Substitutions in a minibinder for a SigE family sigma factor

The target is a SigE family RNA polymerase sigma factor from Actinomycetes.

Target sequence: MTSRDLDFSEYFAARVQRFRRLAFAMCGDWHAAEDLVQAMFVQLYRRWRRVRPDTVDAYARRILLNGFLSGRRTAGREQVTAEPPERPARPAYDSHERLDLERVLGTLTPRQRAMVVLRFLEDLPVTEVAGLLGVAEGTVKSQTARGVEALRAVLPAPKTPKTPKTSKTREC

Starting binder sequence: MSKKEKKKEEEIRKFVEEVLREYARLFRKTDPEIRRAALRLLRDEEEREELVEKVYRVEEREGDDPDAMKVQVLLTLRAMAR

A model of the two together, with the target as the first chain:
């Protein structure tokens, strides 16, 4: 069974929203996410005859991730000063309330954010994320843990009861 | 499948419902789109069960780490928010 059995237009329609959500989860900016997805589908189309149906999603994810990581290094040049969104509209709105989610995500490096997003939104195992990003599995584990720790700052911390143990009467 | 797995899944389901309610309150002012996604999942059992499965897989790989499970819920809601 080859990719020809799945028409490109049908694949695009079936997947575009999933990849848009993935791109937005990494970029945090809708325009950048749309650009990333568009570029990914253009590249996928050029190779459509060569991609097998059972690997096409993984291949598309790799293209998207590579574009995301590469774009972070060249964003200022490539966007041609179209006045990147600066999304100032996300108003920290009175920042005294608490850290908002987008600000915390902005503190992660692009690689950290990609790892967190792949592990949690795409539910990929460490081995697959490591392969997609070209890093060691230990790197995926440690950087994901750092991303989770950073994201705790969005939650109002404390009143969580004790964690593990002790505090229950253990009777059934 | 096993009795132990069924009990754990039910515990995860209750956890997810509690977290969704907490996030609906927490993000009321700062991220109303996340609040709306949380309320949607509280009303739609089928979509909520998809999230429960994701959180169950987080528990399998990370162990009993409530913060990792809360992060799973948070990122899922954010991805739904547009």
């Amino acid at each position: 069974m080859t990719s020809r059995d799945l028409d490109f237009s049908e694949y695009f329609a079936a997947r575009v929203q999933r990849f848009r959500r993935l791109a937005f989860a990494m970029c945090g900016d809708w325009h950048a996410a749309e650009d990333l997805v568009q570029a990914m589908f253009v590249q996928l189309y050029r190779r459509w005859r060569r991609v097998r149906p059972d690997t096409v999603d993984a291949y598309a994810r790799r293209i998207l991730l590579n574009g995301f990581l590469s774009g972070r290094r060249t964003a200022g040049r490539e966007q041609v000063t179209a006045e990147p969104p600066e999304r100032p509209a996300r108003p920290a709105y009175d920042s005294h309330e608490r850290l908002d989610l987008e600000r915390v995500l902005g503190t992660l490096t692009p690689r950290q954010r990609a790892m967190v997003v792949l592990r949690f939104l795409e539910d990929l195992p460490v081995t697959e994320v490591a392969g997609l990003l070209g890093v060691a599995e230990g790197t995926v584990k440690s950087q994901t843990a750092r991303g989770v720790e950073a994201l705790r700052a969005v939650l109002p911390a404390p009143k969580t009861p004790k964690t593990p143990k002790t505090s229950k009467t253990r009777e059934c | 499948m096993s009795k132990k797995e069924k009990k754990k899944e039910e515990e995860i389901r209750k956890f997810v419902e509690e977290v969704l309610r907490e996030y609906a309150r927490l993000f009321r002012k700062t991220d109303p789109e996340i609040r709306r996604a949380a309320l949607r999942l509280l009303r739609d059992e089928e979509e909520r069960e998809e999230l429960v499965e994701k959180v169950y897989r987080v528990e399998e790989r990370e162990g009993d780490d409530p913060d990792a499970m809360k992060v799973q819920v948070l990122l899922t809601l954010r991805a739904m928010a547009r």

All structures and binding effects here are computational estimates that only experiments could confirm.

We begin by changing binder leucine 75 to glycine and arginine 78 to valine. Leu75 rests on the target's Phe120 and Leu121. Arg78 lies against target Phe24, Ala25, Leu101 and Leu105, hydrogen-bonds to the Ala25 backbone and forms a salt bridge with Glu102. The mutant is computed to be strongly unfavorable and has no reliable pose. Both substitutions probably strip away packing, and glycine also tends to weaken a helix. The starting design remains the baseline.

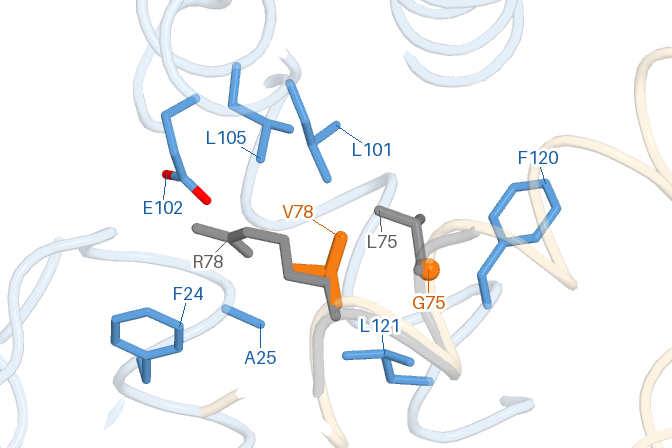
Leucine 75 to glycine and arginine 78 to valine, overlaid on the earlier pose near target Phe24, Glu102 and Phe120, with old side chains gray, new ones orange and target residues blue. The close-ups each come from a single predicted structure, whose polar contacts are dashed; the text goes by what most predictions agree on, which may be fewer bonds.

Next we change valine 71 to glutamine, where the binder's fourth helix meets target Phe120, Val148 and Leu151. Predicted affinity is far lower, and the model cannot place the binder with confidence. A polar amide likely gives up its water here without finding a hydrogen-bonding partner.

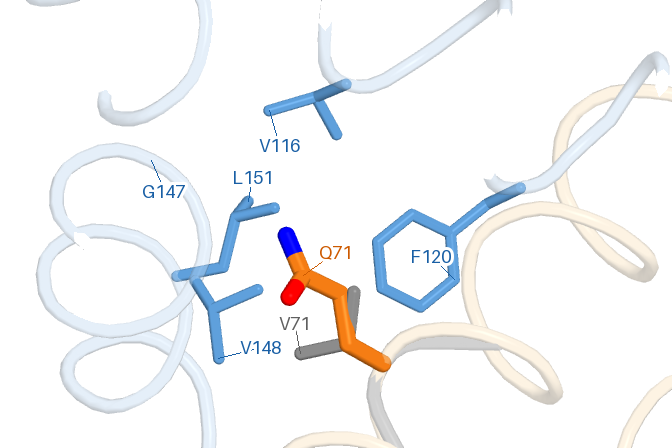
Valine 71 to glutamine, overlaid on the earlier pose near target Phe120, Val148 and Leu151.

Now take aspartate 31 to serine, glutamate 62 to lysine and arginine 82 to lysine. On the target, Asp31 grazes Asp100 and Leu101, Glu62 pairs with Arg119, and Arg82 leans on Trp30. This set is expected to reduce affinity sharply, and no dependable pose emerges. Putting a positive charge opposite Arg119 is a plausible cause, though it is not tested alone.

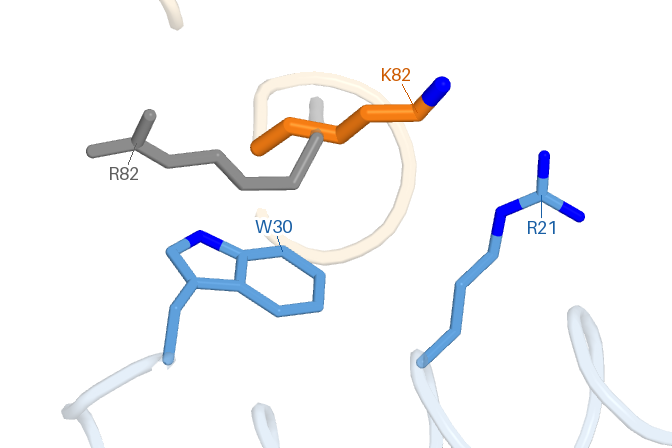
Arginine 82 to lysine, with target Arg21 and Trp30.

Consider arginine 61 to lysine with alanine 79 to valine. Binder Arg61 forms a salt bridge with target Asp123, close to the like charge of Arg119, and Ala79 touches target Leu121. Predicted affinity is lower. Lys61 keeps both charge interactions, Val79 adds target Arg21 and Ala25, and binder Phe27 leaves target Val154. Valine may crowd its site, but the contacts offer no clear explanation.

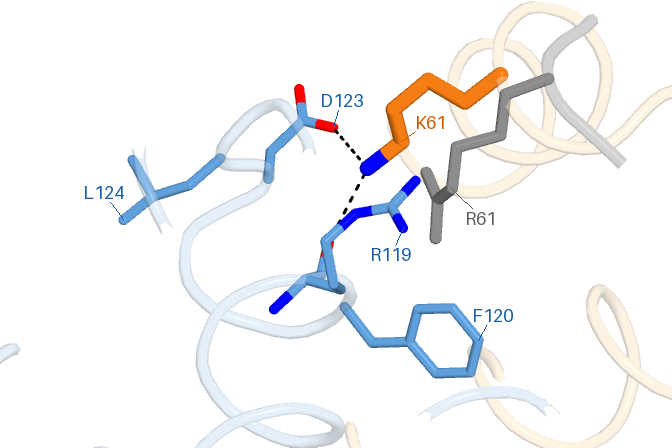
Arginine 61 to lysine, with target Arg119 and Asp123.

Another mutant combines lysine 54 to arginine and aspartate 65 to asparagine. Lys54 hydrogen-bonds to the backbone of target Leu121, while Asp65 has no lasting contact. The pair is computed to be unfavorable. Arg54 binds the backbone of both Phe120 and Leu121, but the binder shifts. Its Phe27 trades target Val154 for Leu99, and its Lys70 loses target Leu155, which may outweigh the added bond.

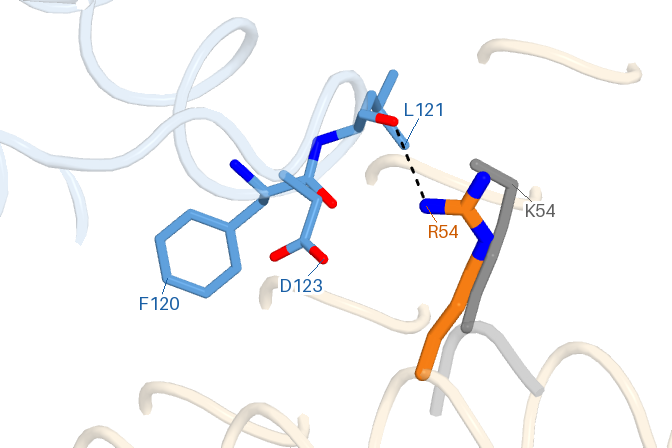
Lysine 54 to arginine, with target Phe120, Leu121 and Asp123.

We turn to leucine 26 to methionine and arginine 82 to glutamine, whose original side chains touch target Pro156 and Trp30, respectively. The mutant is expected to enhance affinity and becomes the baseline. Met26 spans target Leu155 and Pro156, Gln82 lies on target Phe24, and binder Lys70 gains packing and a backbone hydrogen bond at Pro156. Some contacts elsewhere fade. Flexible methionine may suit this target loop, although either substitution could be responsible.

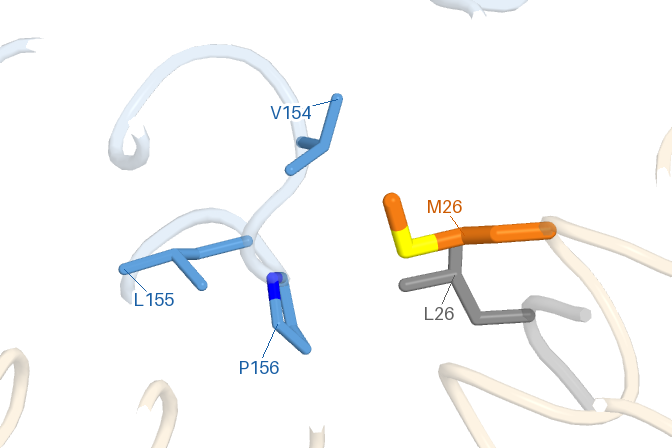
Leucine 26 to methionine, with target Val154, Leu155 and Pro156.

On that baseline we try lysine 70 to leucine, valine 71 to isoleucine and arginine 78 to glutamate. Lys70 holds target Leu155 and Pro156, Val71 sits in the hydrophobic patch by Phe120, and Arg78 pairs with target Glu102. Predicted affinity is much lower. The pose shifts, with Leu70 moving to target Pro158 and Pro161 while Ile71 keeps valine's partners. Glu78 now faces Glu102, so repulsion and lost backbone hydrogen bonds probably contribute.

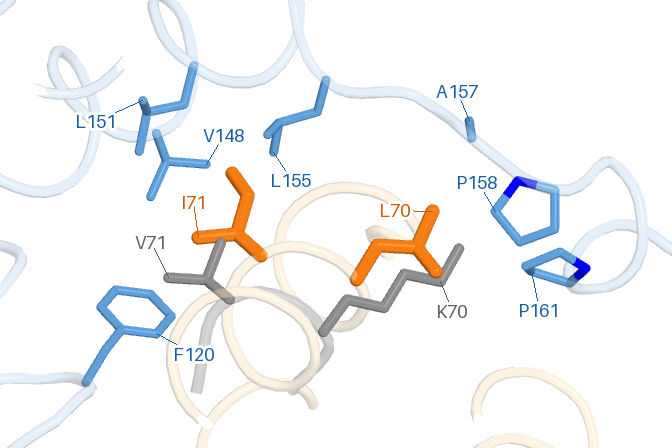
Valine 71 to isoleucine and lysine 70 to leucine, with target Phe120, Leu151, Leu155 and Pro158.

What about leucine 75 to glutamate? In the baseline, this leucine only brushes target Val116, Phe120 and Leu121. The substitution is computed to be highly unfavorable, leaving no convincing pose. Even where contact is light, burying a charge among nonpolar side chains is likely to be costly.

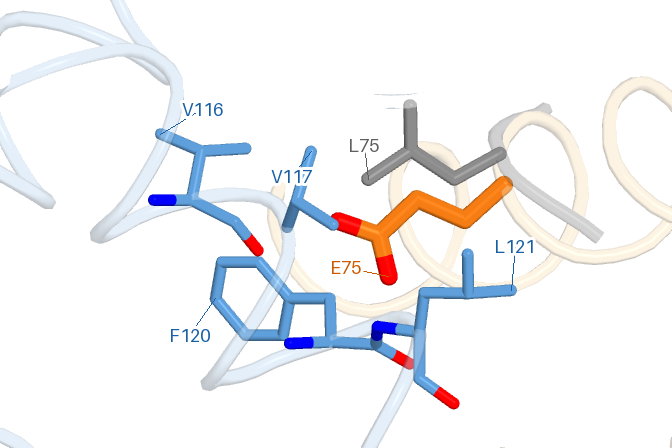
Leucine 75 to glutamate, overlaid on the earlier pose near target Val116, Phe120 and Leu121.

Next come threonine 30 to tyrosine and alanine 79 to glycine. Thr30 skims target Arg98, and Ala79 rests on target Leu121. Predicted affinity is far lower, with the binder's placement uncertain. The ring may be too bulky, or glycine may loosen the end of the helix.

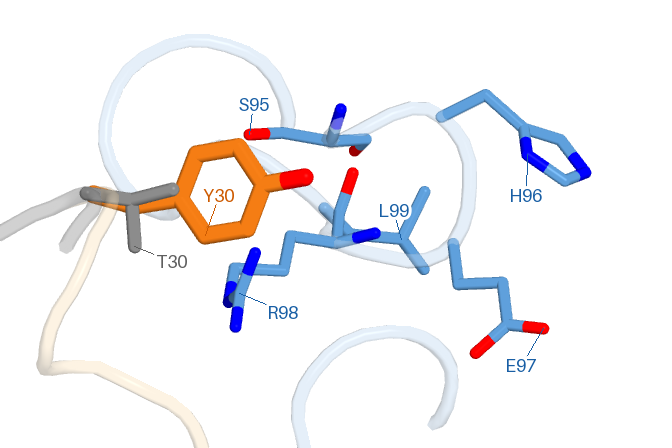
Threonine 30 to tyrosine, overlaid on the earlier pose near target Glu97, Arg98 and Leu99.

Now we combine valine 19 to alanine, tyrosine 23 to tryptophan and aspartate 67 to serine. On the target, Val19 grazes Pro156, Tyr23 covers Leu155 and Pro156, and Asp67 touches Leu155 and pairs with Arg152. The mutant is expected to reduce affinity greatly and yields no trustworthy pose. Serine cannot keep the salt bridge, and the other substitutions may disturb packing against the target loop.

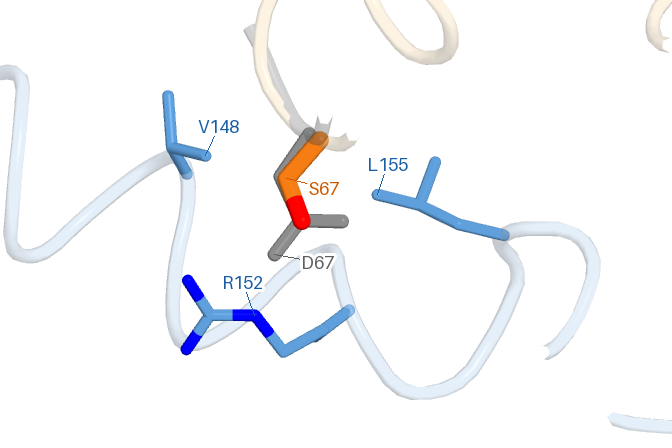
Aspartate 67 to serine, overlaid on the earlier pose near target Val148, Arg152 and Leu155.

Changing glutamate 18 to serine involves a salt bridge to target Lys159. Predicted affinity is essentially unchanged, and we keep the baseline. Ser18 makes no persistent contact, suggesting that this peripheral charge pair contributes little.

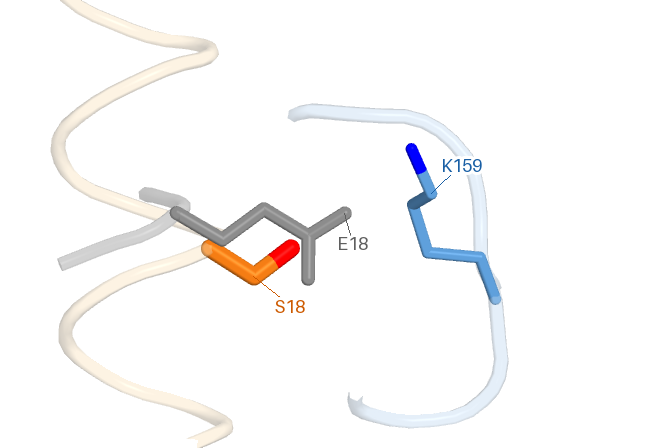
Glutamate 18 to serine, with target Lys159.

Take phenylalanine 27 to histidine, lysine 70 to glutamate and arginine 78 to lysine. Phe27 lightly touches target Leu99 and Val154, while Lys70 and Arg78 hydrogen-bond to the target backbone at Pro156 and Ala25. This is computed to be very unfavorable, and the pose is unresolved. Glutamate cannot donate lysine's hydrogen bond, and lysine lacks arginine's broad bonding group, so several losses may add up.

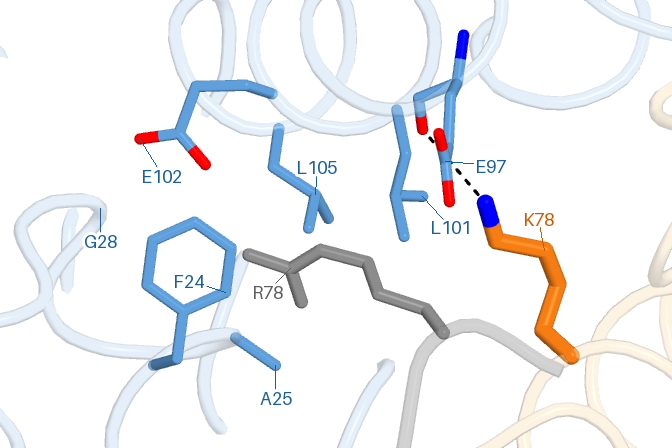
Arginine 78 to lysine, with target Phe24, Ala25 and Glu102.

We then try glutamate 18 to alanine and glutamate 62 to arginine, at the partners of target Lys159 and Arg119. Predicted affinity is much lower. The binder shifts, both salt bridges vanish, and Arg62 just reaches target Thr144. Since serine was tolerated at binder position 18, suspicion falls on the charge reversal beside Arg119.

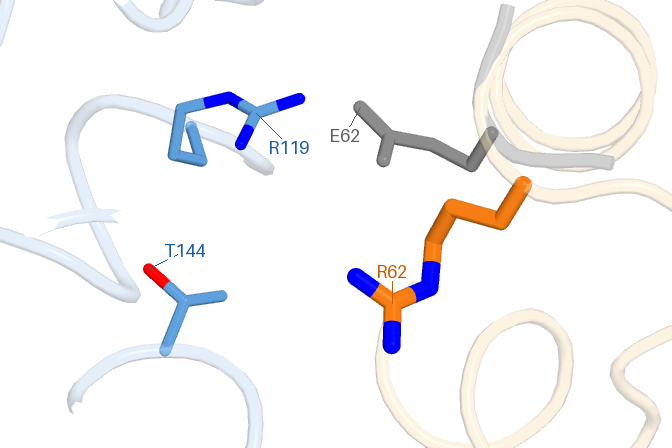
Glutamate 62 to arginine, with target Arg119 and Thr144.

Another combination is phenylalanine 27 to methionine, leucine 74 to methionine and arginine 78 to lysine. Phe27 skims target Leu99 and Val154, Leu74 touches target Leu101, and Arg78 reaches target Ala25 and Glu102. These substitutions are expected to reduce affinity substantially. Met27 has no stable partner, while Met74 retains Leu101. Lys78 keeps the salt bridge but loses Leu101 and the Ala25 hydrogen bond, hinting that charge alone is insufficient here.

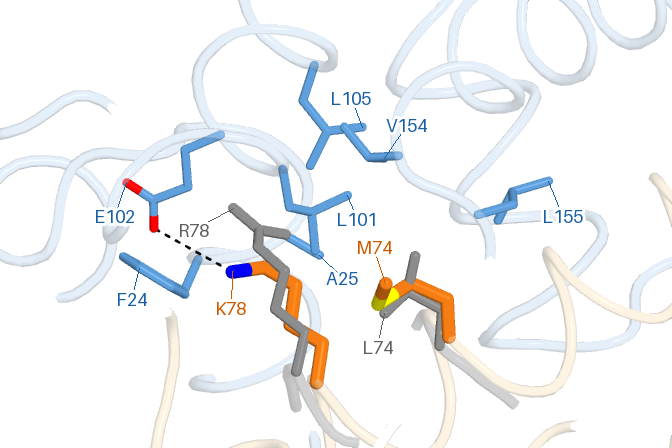
Arginine 78 to lysine and leucine 74 to methionine, with target Ala25, Leu101 and Glu102.

Now consider glutamine 72 to serine, at a residue lying against target Phe120. The substitution is computed to be favorable, and the mutant becomes the baseline. Ser72 touches Phe120 and hydrogen-bonds to its backbone. Binder Glu62, Leu75 and Ala79 gain contacts with target Phe120, Val117 and Arg21, respectively. The shorter side chain may let the helix settle closer.

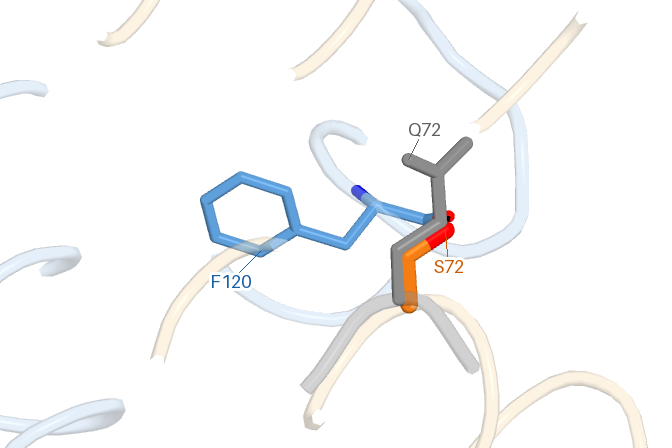
Glutamine 72 to serine, with target Phe120.

From there we try aspartate 65 to asparagine with serine 72 to glutamine. Asp65 has no regular target partner, and Ser72 bonds to the Phe120 backbone. Predicted affinity is far lower. Gln72 makes that bond too, but binder Lys54 loses target Leu121 and Asp123, and Glu62 loses Phe120. Serine's advantage therefore seems to lie in its size, although Asn65, still without contacts, may share the blame.

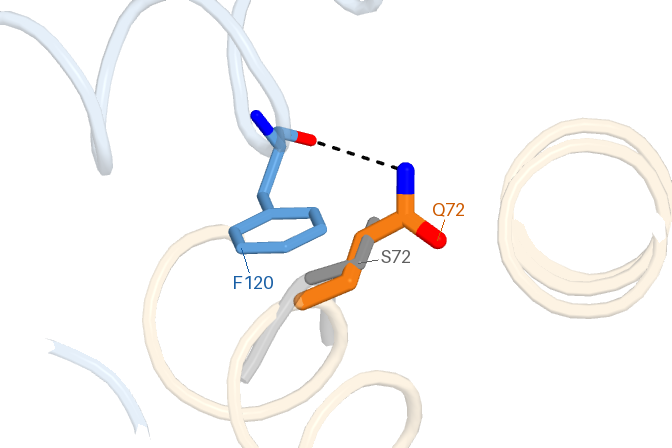
Serine 72 to glutamine, with target Phe120.

Next we change glutamate 9 to leucine, phenylalanine 27 to tyrosine and glutamate 33 to alanine. None of these binder residues consistently touches the target in the baseline. Predicted affinity is higher, and all three substitutions carry forward. Tyr27 meets target Leu99 and hydrogen-bonds to the Val154 backbone, and binder Met26 also reaches Leu99. The new hydroxyl plausibly anchors the ring, though Leu9 and Ala33, which make no lasting contact, could act through the fold.

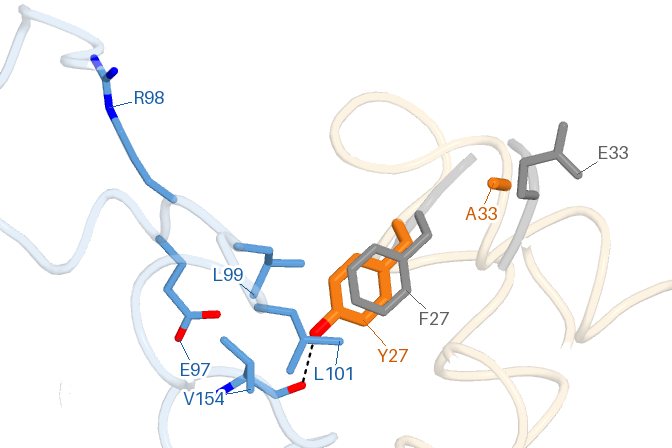
Phenylalanine 27 to tyrosine and glutamate 33 to alanine, with target Arg98, Leu99 and Val154.

We also try aspartate 67 to glutamine and leucine 75 to phenylalanine. Asp67 touches target Arg152 and Leu155, and Leu75 nestles against target Val116, Val117 and Leu121. The mutant is computed to be strongly unfavorable. Gln67 loses Arg152. Phe75 adds target Leu105, but binder Arg57 and Arg78 lose packing on target Asp123 and Glu102. The ring may be too large, or the missing acid may matter more.

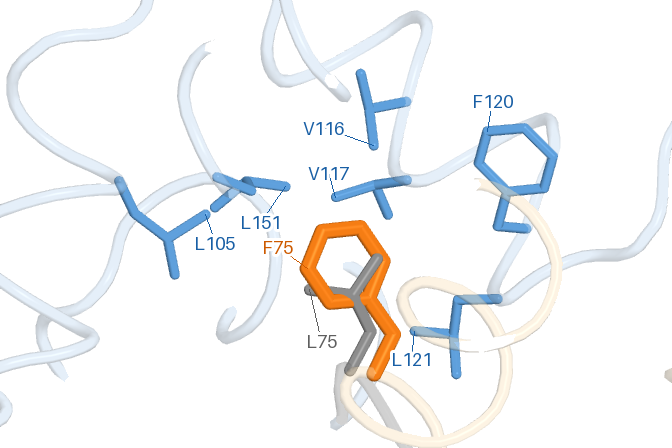
Leucine 75 to phenylalanine, with target Leu105, Val116, Val117 and Leu121.

The best design overall thus carries Leu9, Met26, Tyr27, Ala33, Ser72 and Gln82. Its interface is modelled with confidence, and its predicted affinity is far higher than at the start.

Final binder sequence: MSKKEKKKLEEIRKFVEEVLREYARMYRKTDPAIRRAALRLLRDEEEREELVEKVYRVEEREGDDPDAMKVSVLLTLRAMAQ

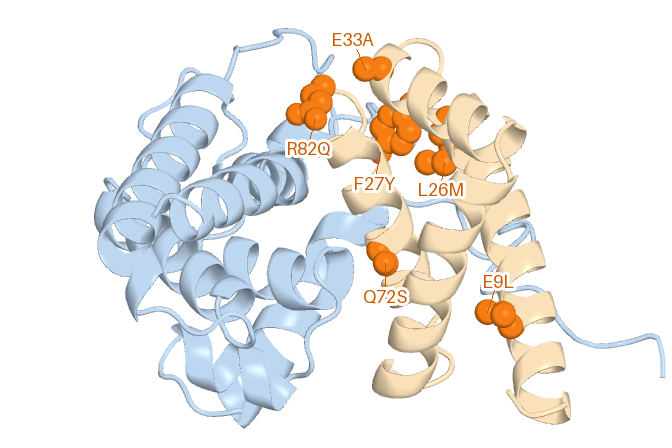
The final complex, with the target pale blue, the binder pale orange and side chains that differ from the start as orange spheres.

So what does this target want? The predictions favor a hydrophobic center on the binder's fourth helix, with Val71 against target Phe120, Val148 and Leu151, Leu74 on Leu101, and Leu75 against Val116, Val117 and Leu121. Beside these, they favor a small serine at binder position 72, bonded to the Phe120 backbone. From the first helix, Tyr23, Met26 and Tyr27 cover the target's Leu99 and its stretch from Val154 to Pro156.

Around that center, the predictions favor binder Arg78 facing target Glu102 and Ala25, Glu62 facing Arg119, Arg61 facing Asp123 and Asp67 facing Arg152, with Lys54 and Lys70 bonding to the target backbone. These preferences are less certain, since they come from combined substitutions. The predictions argue most directly against polar or charged side chains at binder positions 71 and 75, and more tentatively against reversing the charges at 62, 70 and 78 or putting glycine in the fourth helix.